# Reshaping a nanobody's interface with a DUF2190 domain-containing protein

The target was a DUF2190 domain-containing protein: MAKNYYQDGNTMDWHNGTTKAVLSGQPVIVGAIIGIAQHDVAVDSDGELMMTGVFVLPKVAGETWQRGARLWLTKDGKLTSSQKDGTDDNALAGTAWITTNPNDPEGRVRLGF

The starting nanobody, numbered sequentially rather than by an antibody scheme, was: QVQLVESGGGLAKPGGSLRLSCVATGTIYDIIVMGWYRQAPGKDRELVAEILKSGSTYYADSVKGRFTISRDDAKNAVYLQMSDLKSEDTAVYYCNIIDRLLSRGYITFSSYWGQGTRVTVSS

This is the structural model for those sequences.
Amino acid sequence: MAKNYYQDGNTMDWHNGTTKAVLSGQPVIVGAIIGIAQHDVAVDSDGELMMTGVFVLPKVAGETWQRGARLWLTKDGKLTSSQKDGTDDNALAGTAWITTNPNDPEGRVRLGF
Amino acid sequence: QVQLVESGGGLAKPGGSLRLSCVATGTIYDIIVMGWYRQAPGKDRELVAEILKSGSTYYADSVKGRFTISRDDAKNAVYLQMSDLKSEDTAVYYCNIIDRLLSRGYITFSSYWGQGTRVTVSS
Repeated sequence: MAKNYYQDGNTMDWHNGTTKAVLSGQPVIVGAIIGIAQHDVAVDSDGELMMTGVFVLPKVAGETWQRGARLWLTKDGKLTSSQKDGTDDNALAGTAWITTNPNDPEGRVRLGF
Repeated sequence: QVQLVESGGGLAKPGGSLRLSCVATGTIYDIIVMGWYRQAPGKDRELVAEILKSGSTYYADSVKGRFTISRDDAKNAVYLQMSDLKSEDTAVYYCNIIDRLLSRGYITFSSYWGQGTRVTVSS
């Protein structure tokens, strides 16, 4: 174990400072990246965001990508292969786990790298 | 808690028309995306049409020119006007919304689905 090891990094501690409970499986944009709520987290309570794993999330309509493509999450909560939405950066999600067709409702993303 | 209720499905003849409606109720913050999906027997669910809060729309190629999506944000409702119906339009139609909450530098998203309304197009 390296002397500077802190943790595996599979989860990130997170305080739900929003005005609504965040349910297990919901994506949360944290700065430039996303995490997925591991459990339900009540208003003003602490919980964990999953930072690794393969998740099913909504896909931007009409987009296609091949397995292994880099994916981001838009400000509308949808997976995209585009790093930018106009002048703004989308949040980094990870890597496409499956190839998608234009009208697929969802994609699968492996979070991180 | 959010609940979506679809209505307007039923039996139609080829060339006919139907209008689907979906109303969202409950604690809603900012519905940024509303859409209609369909699932035919033995097939995967597919996007039919969606409409963003900006008014921008997307249509699957198979329905372009025949279907029109619209939303009424005052009623938290989304509609699908279906015209020139074909047998391949036979499916269960589901509405979907994405509700967005921005709070204290975090953005969270909730996706909700309706129970579906059946559309059958047969001669």

All structures and binding outcomes here were predicted by computer, not measured.

## CDR3 along the target's strands and loops

The first mutant combined I28L in CDR1 with I107Y in CDR3. The binder's Ile28 had no steady contact, while its Ile107 paired backbones with target Ile29 and rested against that residue and Lys75. The result was a predicted gain, and this mutant became the template, the design on which further mutations were made. Leu28 and Tyr107 repeated the old contact pattern, which left the gain unexplained.

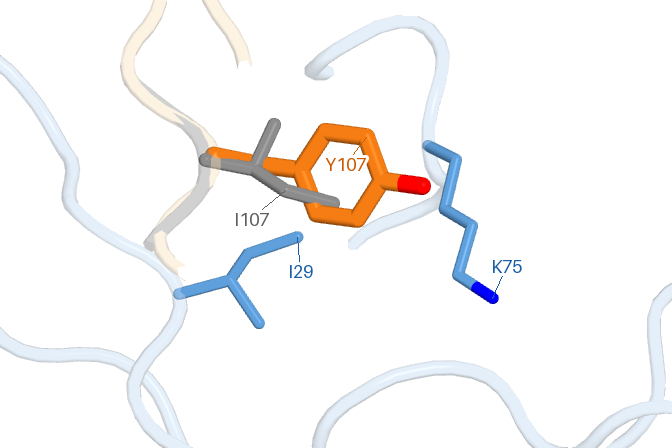
I107Y beside target Ile29 and Lys75, with the old side chain gray, the new one orange and target residues blue. Throughout, dashed lines are the polar contacts of just the one model drawn; the description keeps to bonds found in a majority of the models.

Next came T27V with F109H. The binder's Thr27 only grazed target Lys20, whereas its Phe109 sat in a pocket formed by target Pro27, Ile29, Leu73 and Lys75 through Gly77. The modelled interface deteriorated sharply, and the template was kept. Val27 still grazed Lys20. His109 hydrogen-bonded to the backbone of Lys75 and Gly77 but let go of Pro27, Ile29 and Leu73, suggesting that polar bonds were a poor exchange for hydrophobic packing.

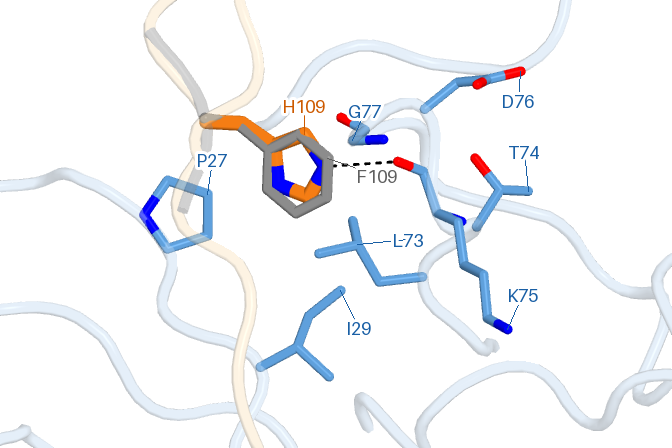
F109H among target Pro27, Ile29 and Leu73 through Gly77.

I32G and S103V altered an isoleucine lying against target Asp76 and a serine that touched target Thr18 and hydrogen-bonded to the backbone of Gly17. Predicted binding was essentially unchanged, so the template stayed. Gly32 scarcely reached Asp76, and Val103 kept only the Thr18 contact. A new salt bridge from binder Arg100 to Asp76 may have offset these losses.

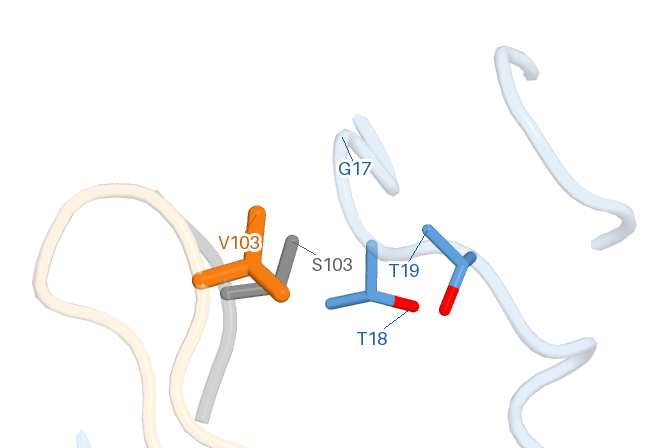
S103V near target Gly17, Thr18 and Thr19.

F109S changed only the phenylalanine in the pocket lined by target Pro27, Ile29 and Leu73. It was predicted to destabilize the complex severely and was dropped. The mutant could not be placed reliably, so its contacts were unknown, but a small polar serine would presumably leave the pocket unfilled.

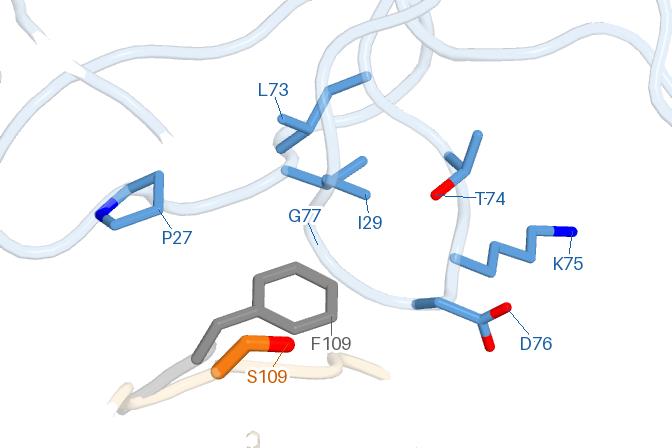
F109S, overlaid on the template's pose, with target Pro27, Ile29 and Leu73 through Gly77.

## Around target Lys20 and Lys75

Y29R replaced a CDR1 tyrosine that leaned on target Lys20. A predicted loss followed, leaving the template in place. Arg29 kept that contact and hydrogen-bonded to target Thr19, while Lys20 gained a hydrogen bond to the backbone of binder Thr27 and lost one to binder Tyr112. Putting a positive charge beside a lysine may have cost more than the new bonds returned.

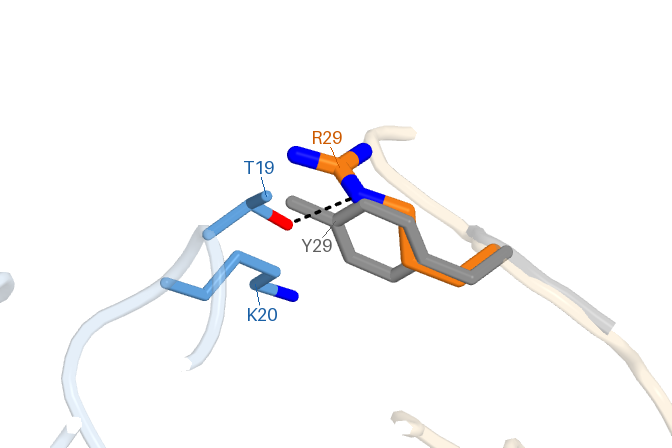
Y29R beside target Thr19 and Lys20.

R100Q and R104V exchanged two CDR3 arginines, the first hydrogen-bonded to the backbone of target Lys75 and the second just brushing target Gly17. The modelled interface deteriorated, and neither mutation was kept. Gln100 preserved the bond, and Val104 had no steady partner. These contacts explained little, although the positive charge near target Asp76 may have been useful.

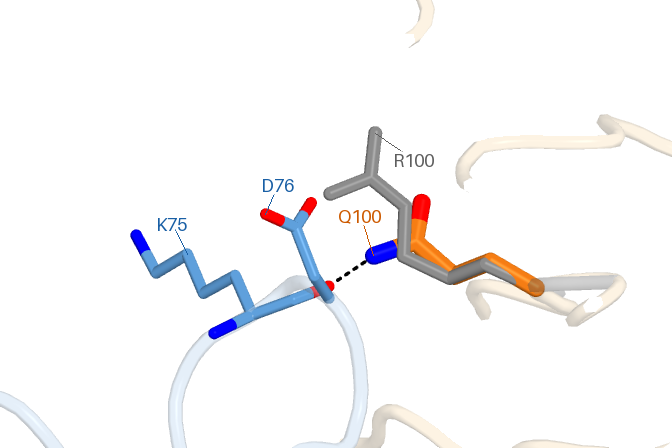
R100Q with target Lys75 and Asp76.

D99E lengthened an acidic CDR3 side chain that, in the template, hardly reached target Lys20. This mutation was predicted to stabilize the complex and was carried forward. Glu99 lay against the lysine and formed a salt bridge with it, probably because the extra methylene brought its carboxylate within range. Nearby, the backbone of binder Thr27 bonded to Lys20, and binder Tyr29 and Ser103 settled against target Thr19 and Gly17, respectively.

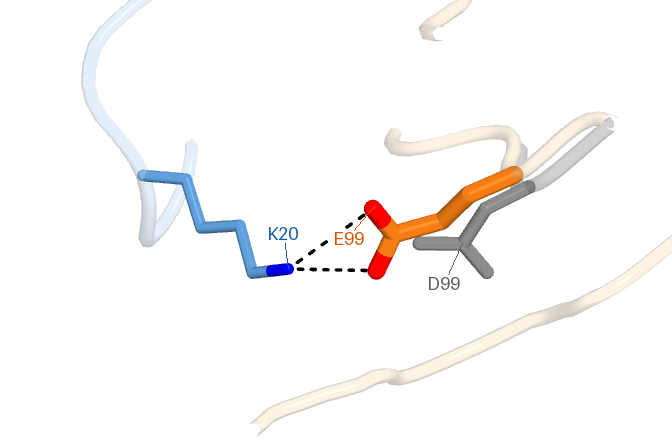
D99E next to target Lys20.

E99D was then paired with S103P. The binder's Glu99 held the salt bridge to target Lys20, and its Ser103 touched target Gly17 and Thr18, bonding to the glycine's backbone. The predicted loss was large, and the template stood. Asp99 barely met Lys20, and Pro103 retained only Thr18. Binder Thr108 also left target Trp14 and Val22 and bonded to the backbone of Pro27. Proline, which is rigid and cannot donate a hydrogen bond, may have compounded the cost of the shorter acid.

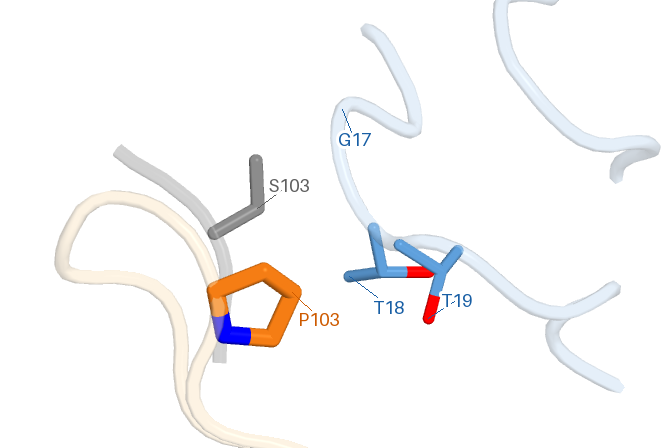
S103P alongside target Gly17, Thr18 and Thr19.

## The CDR3 surface from Leu101 to Ser110

In the mutant carrying L101V and S110T, the original leucine had touched target Thr18 and Lys20, and the serine had hydrogen-bonded to target Gln26. The pair was predicted to destabilize the complex and was set aside. Thr110 kept its bond and added packing, and binder Tyr29 gained hydrogen bonds to target Thr19. However, Val101 lost Thr18, while binder Ser103 and Tyr106 stopped packing against target Gly17 and Val28, respectively. The shorter valine may have loosened the loop.

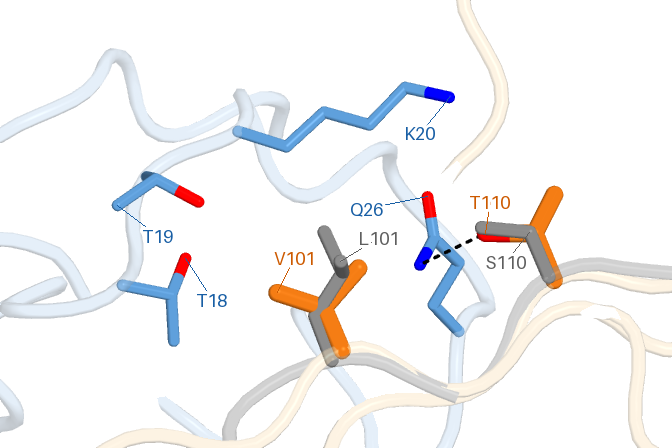
L101V and S110T with target Thr18, Thr19, Lys20 and Gln26.

Y107T and F109L replaced two aromatic residues, the tyrosine against target Ile29 and Lys75 and the phenylalanine in the adjoining pocket. They brought a predicted loss and were not adopted. Both positions kept their backbone hydrogen bonds, but Thr107 lost Lys75, and Leu109 no longer reached target Leu73, Lys75 or Asp76. The bond from binder Ser103 to target Gly17 also disappeared. Backbone pairing apparently needed the support of bulky side chains.

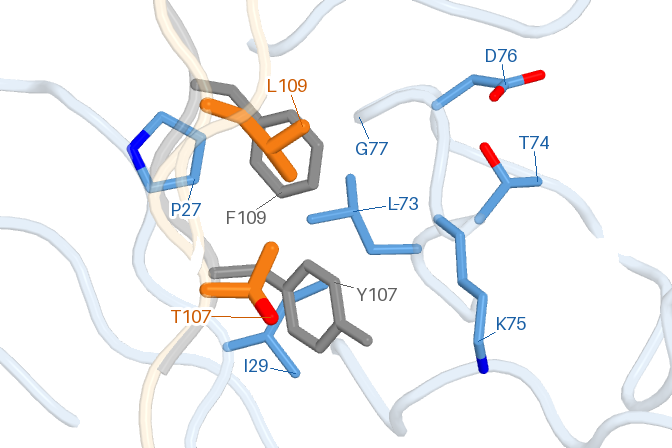
F109L and Y107T among target Pro27, Ile29 and Leu73 through Gly77.

T27E came together with Y106I. Binder Thr27 had bonded through its backbone to target Lys20, and binder Tyr106 had covered target Trp14, Val28 and Val30. The modelled interface improved, making this the new template. Glu27 kept the backbone bond, Ile106 touched Trp14 and Val30, and framework Arg45 gained contact with target Pro105. Isoleucine may have fitted the hydrophobic patch better, or glutamate may have attracted Lys20 without forming a salt bridge; neither was tested alone.

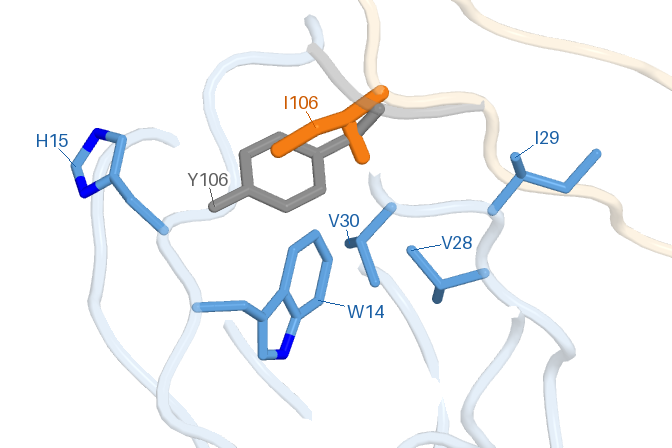
Y106I near target Trp14, Val28 and Val30.

L28I and L102A changed residues that only skimmed target Lys20 and Thr18, respectively. The modelled interface held about level, and the template was retained. Ile28 and Ala102 made the same faint contacts, suggesting that these peripheral side chains contributed little.

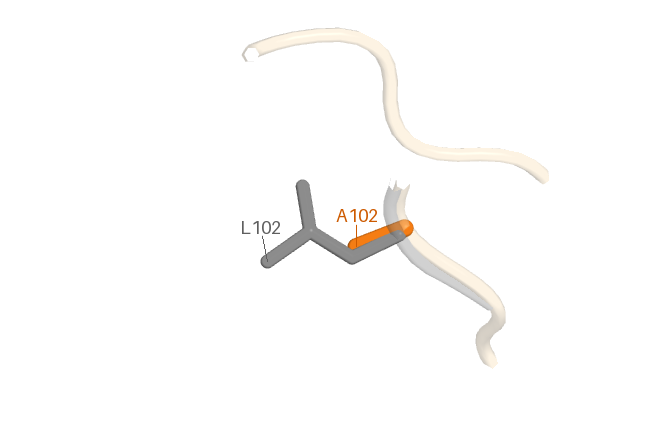
L102A, with no target residue near enough to be drawn.

L101S and I106V shortened the leucine against target Thr18 and Lys20 and the isoleucine against target Trp14 and Val30. With a predicted loss, this mutant went no further. Ser101 barely reached Lys20, and Val106 touched Thr18 instead of the hydrophobic patch. Binder Glu27 and Ser103 lost their hydrogen bonds to the target, and framework Arg45 lost its contact. Less hydrophobic bulk probably left CDR3 less well seated, though either mutation could have been responsible.

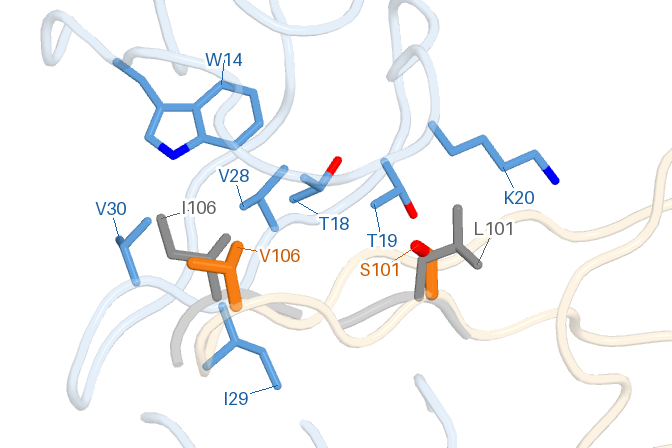
I106V and L101S with target Trp14, Thr18, Lys20 and Val30.

## CDR1 and CDR3 between target Asp76 and Lys20

V33A and R100S affected a valine resting on target Asp76 and Lys78 and the arginine bonded to the backbone of target Lys75. The modelled interface deteriorated, so both were discarded. Ala33 only brushed Lys78, and Ser100 only brushed Lys75. Both side chains were probably too short to engage this part of the target.

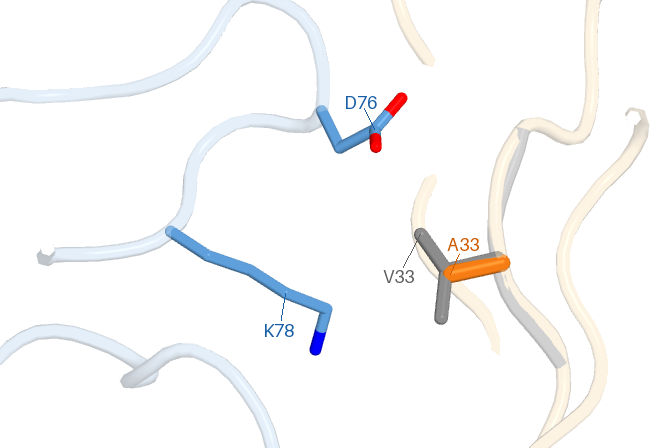
V33A beside target Asp76 and Lys78.

I32P and Y107P replaced the isoleucine on target Asp76 and the tyrosine that touched target Lys75 and paired backbones with Ile29. They were predicted to destabilize the complex greatly and were rejected. The nanobody took a different pose, with its Pro32 on target Leu23 and its Pro107 grazing target Ser24 and Gly25. Proline lacks an amide hydrogen and plausibly disrupted the pairing at position 107, though distortion of CDR1 could also have contributed.

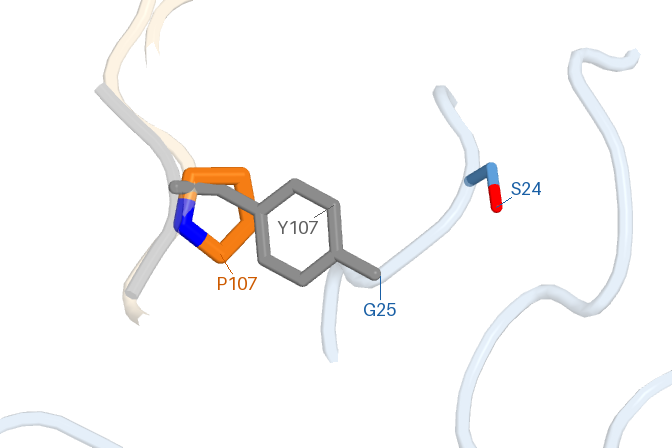
Y107P near target Ser24 and Gly25, with the template overlaid on the mutant's pose.

Another mutant joined E99D to L101R, changing the glutamate salt-bridged to target Lys20 and the leucine against target Thr18 and Lys20. A large predicted loss left the template unchanged. Asp99 had no steady contact, while Arg101 touched Lys20 and hydrogen-bonded to its backbone and to Thr18. Binder Glu27 and Ser103 again lost their bonds, and framework Arg45 its contact. Removing a salt bridge while adding positive charge beside the lysine likely outweighed the new bonds.

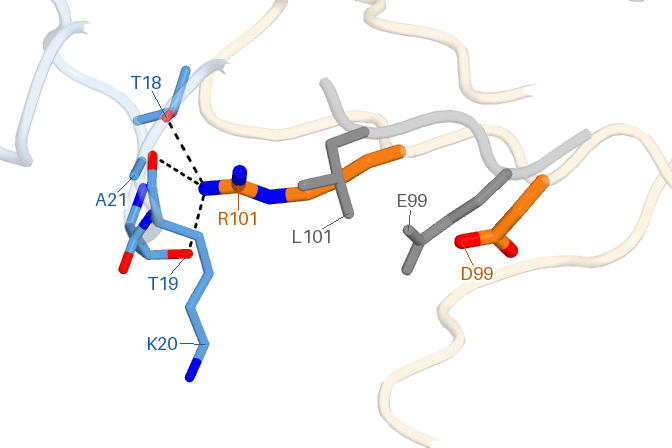
L101R and E99D with target Thr18 through Ala21.

F109G removed the side chain of the pocket phenylalanine, whose backbone bonded to target Gln26 and Pro27. The modelled interface deteriorated severely, and the mutation was not kept. Gly109 made no steady contact, and the pose shifted, costing binder Val33, Arg45 and Arg100 interactions with target Asp76, Pro105 and Lys75, respectively. The ring thus seemed to help position the whole nanobody.

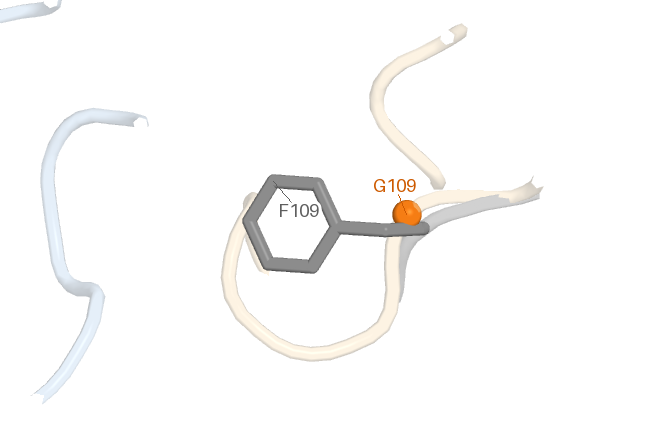
F109G, with the template overlaid on the mutant's pose and no target residue drawn.

## What this target wants from a binder

The best design carried T27E, I28L, D99E, Y106I and I107Y, with a confidently modelled interface and a large predicted gain over the start: QVQLVESGGGLAKPGGSLRLSCVATGELYDIIVMGWYRQAPGKDRELVAEILKSGSTYYADSVKGRFTISRDDAKNAVYLQMSDLKSEDTAVYYCNIIERLLSRGIYTFSSYWGQGTRVTVSS

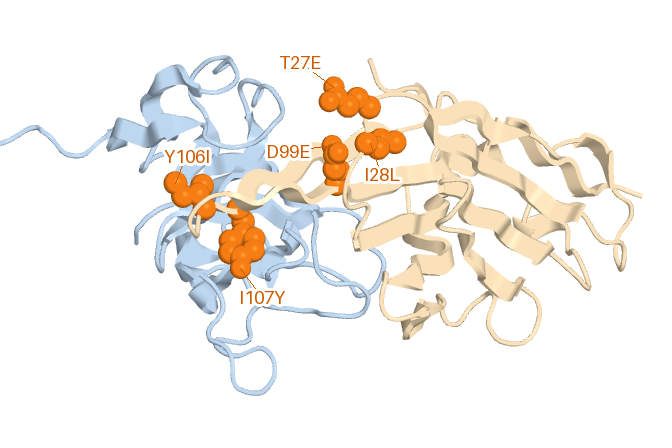
The whole final complex, with the target pale blue, the binder pale orange and side chains that differ from the start as orange spheres.

Above all, the predictions favored a large, nonpolar aromatic residue at binder position 109, filling the pocket at target Pro27, Ile29 and Leu73. Serine and glycine each caused large predicted losses, and mutants containing histidine or leucine also fell behind. Nearby, the predictions favored binder Tyr107, paired with the backbone of target Ile29, and a substantial hydrophobic residue such as Ile106 against target Trp14 and Val30.

Around target Lys20, the preferred binder residues were Glu99, the only predicted gain traced to a single mutation, with Leu101 and Tyr29 packed alongside. Binder Val33 and Arg100 appeared worth keeping against target Lys75, Asp76 and Lys78, while binder positions 28 and 102 tolerated the changes tried. The framework and CDR2 contacts were never mutated, so their importance remained untested.

The predictions disfavored arginine at binder positions 29 and 101 beside the target's lysine, proline at contact positions, and most attempts to shorten well-packed side chains, although much of that evidence came from paired mutations. New hydrogen bonds repeatedly failed to make up for lost packing or poorly matched charge.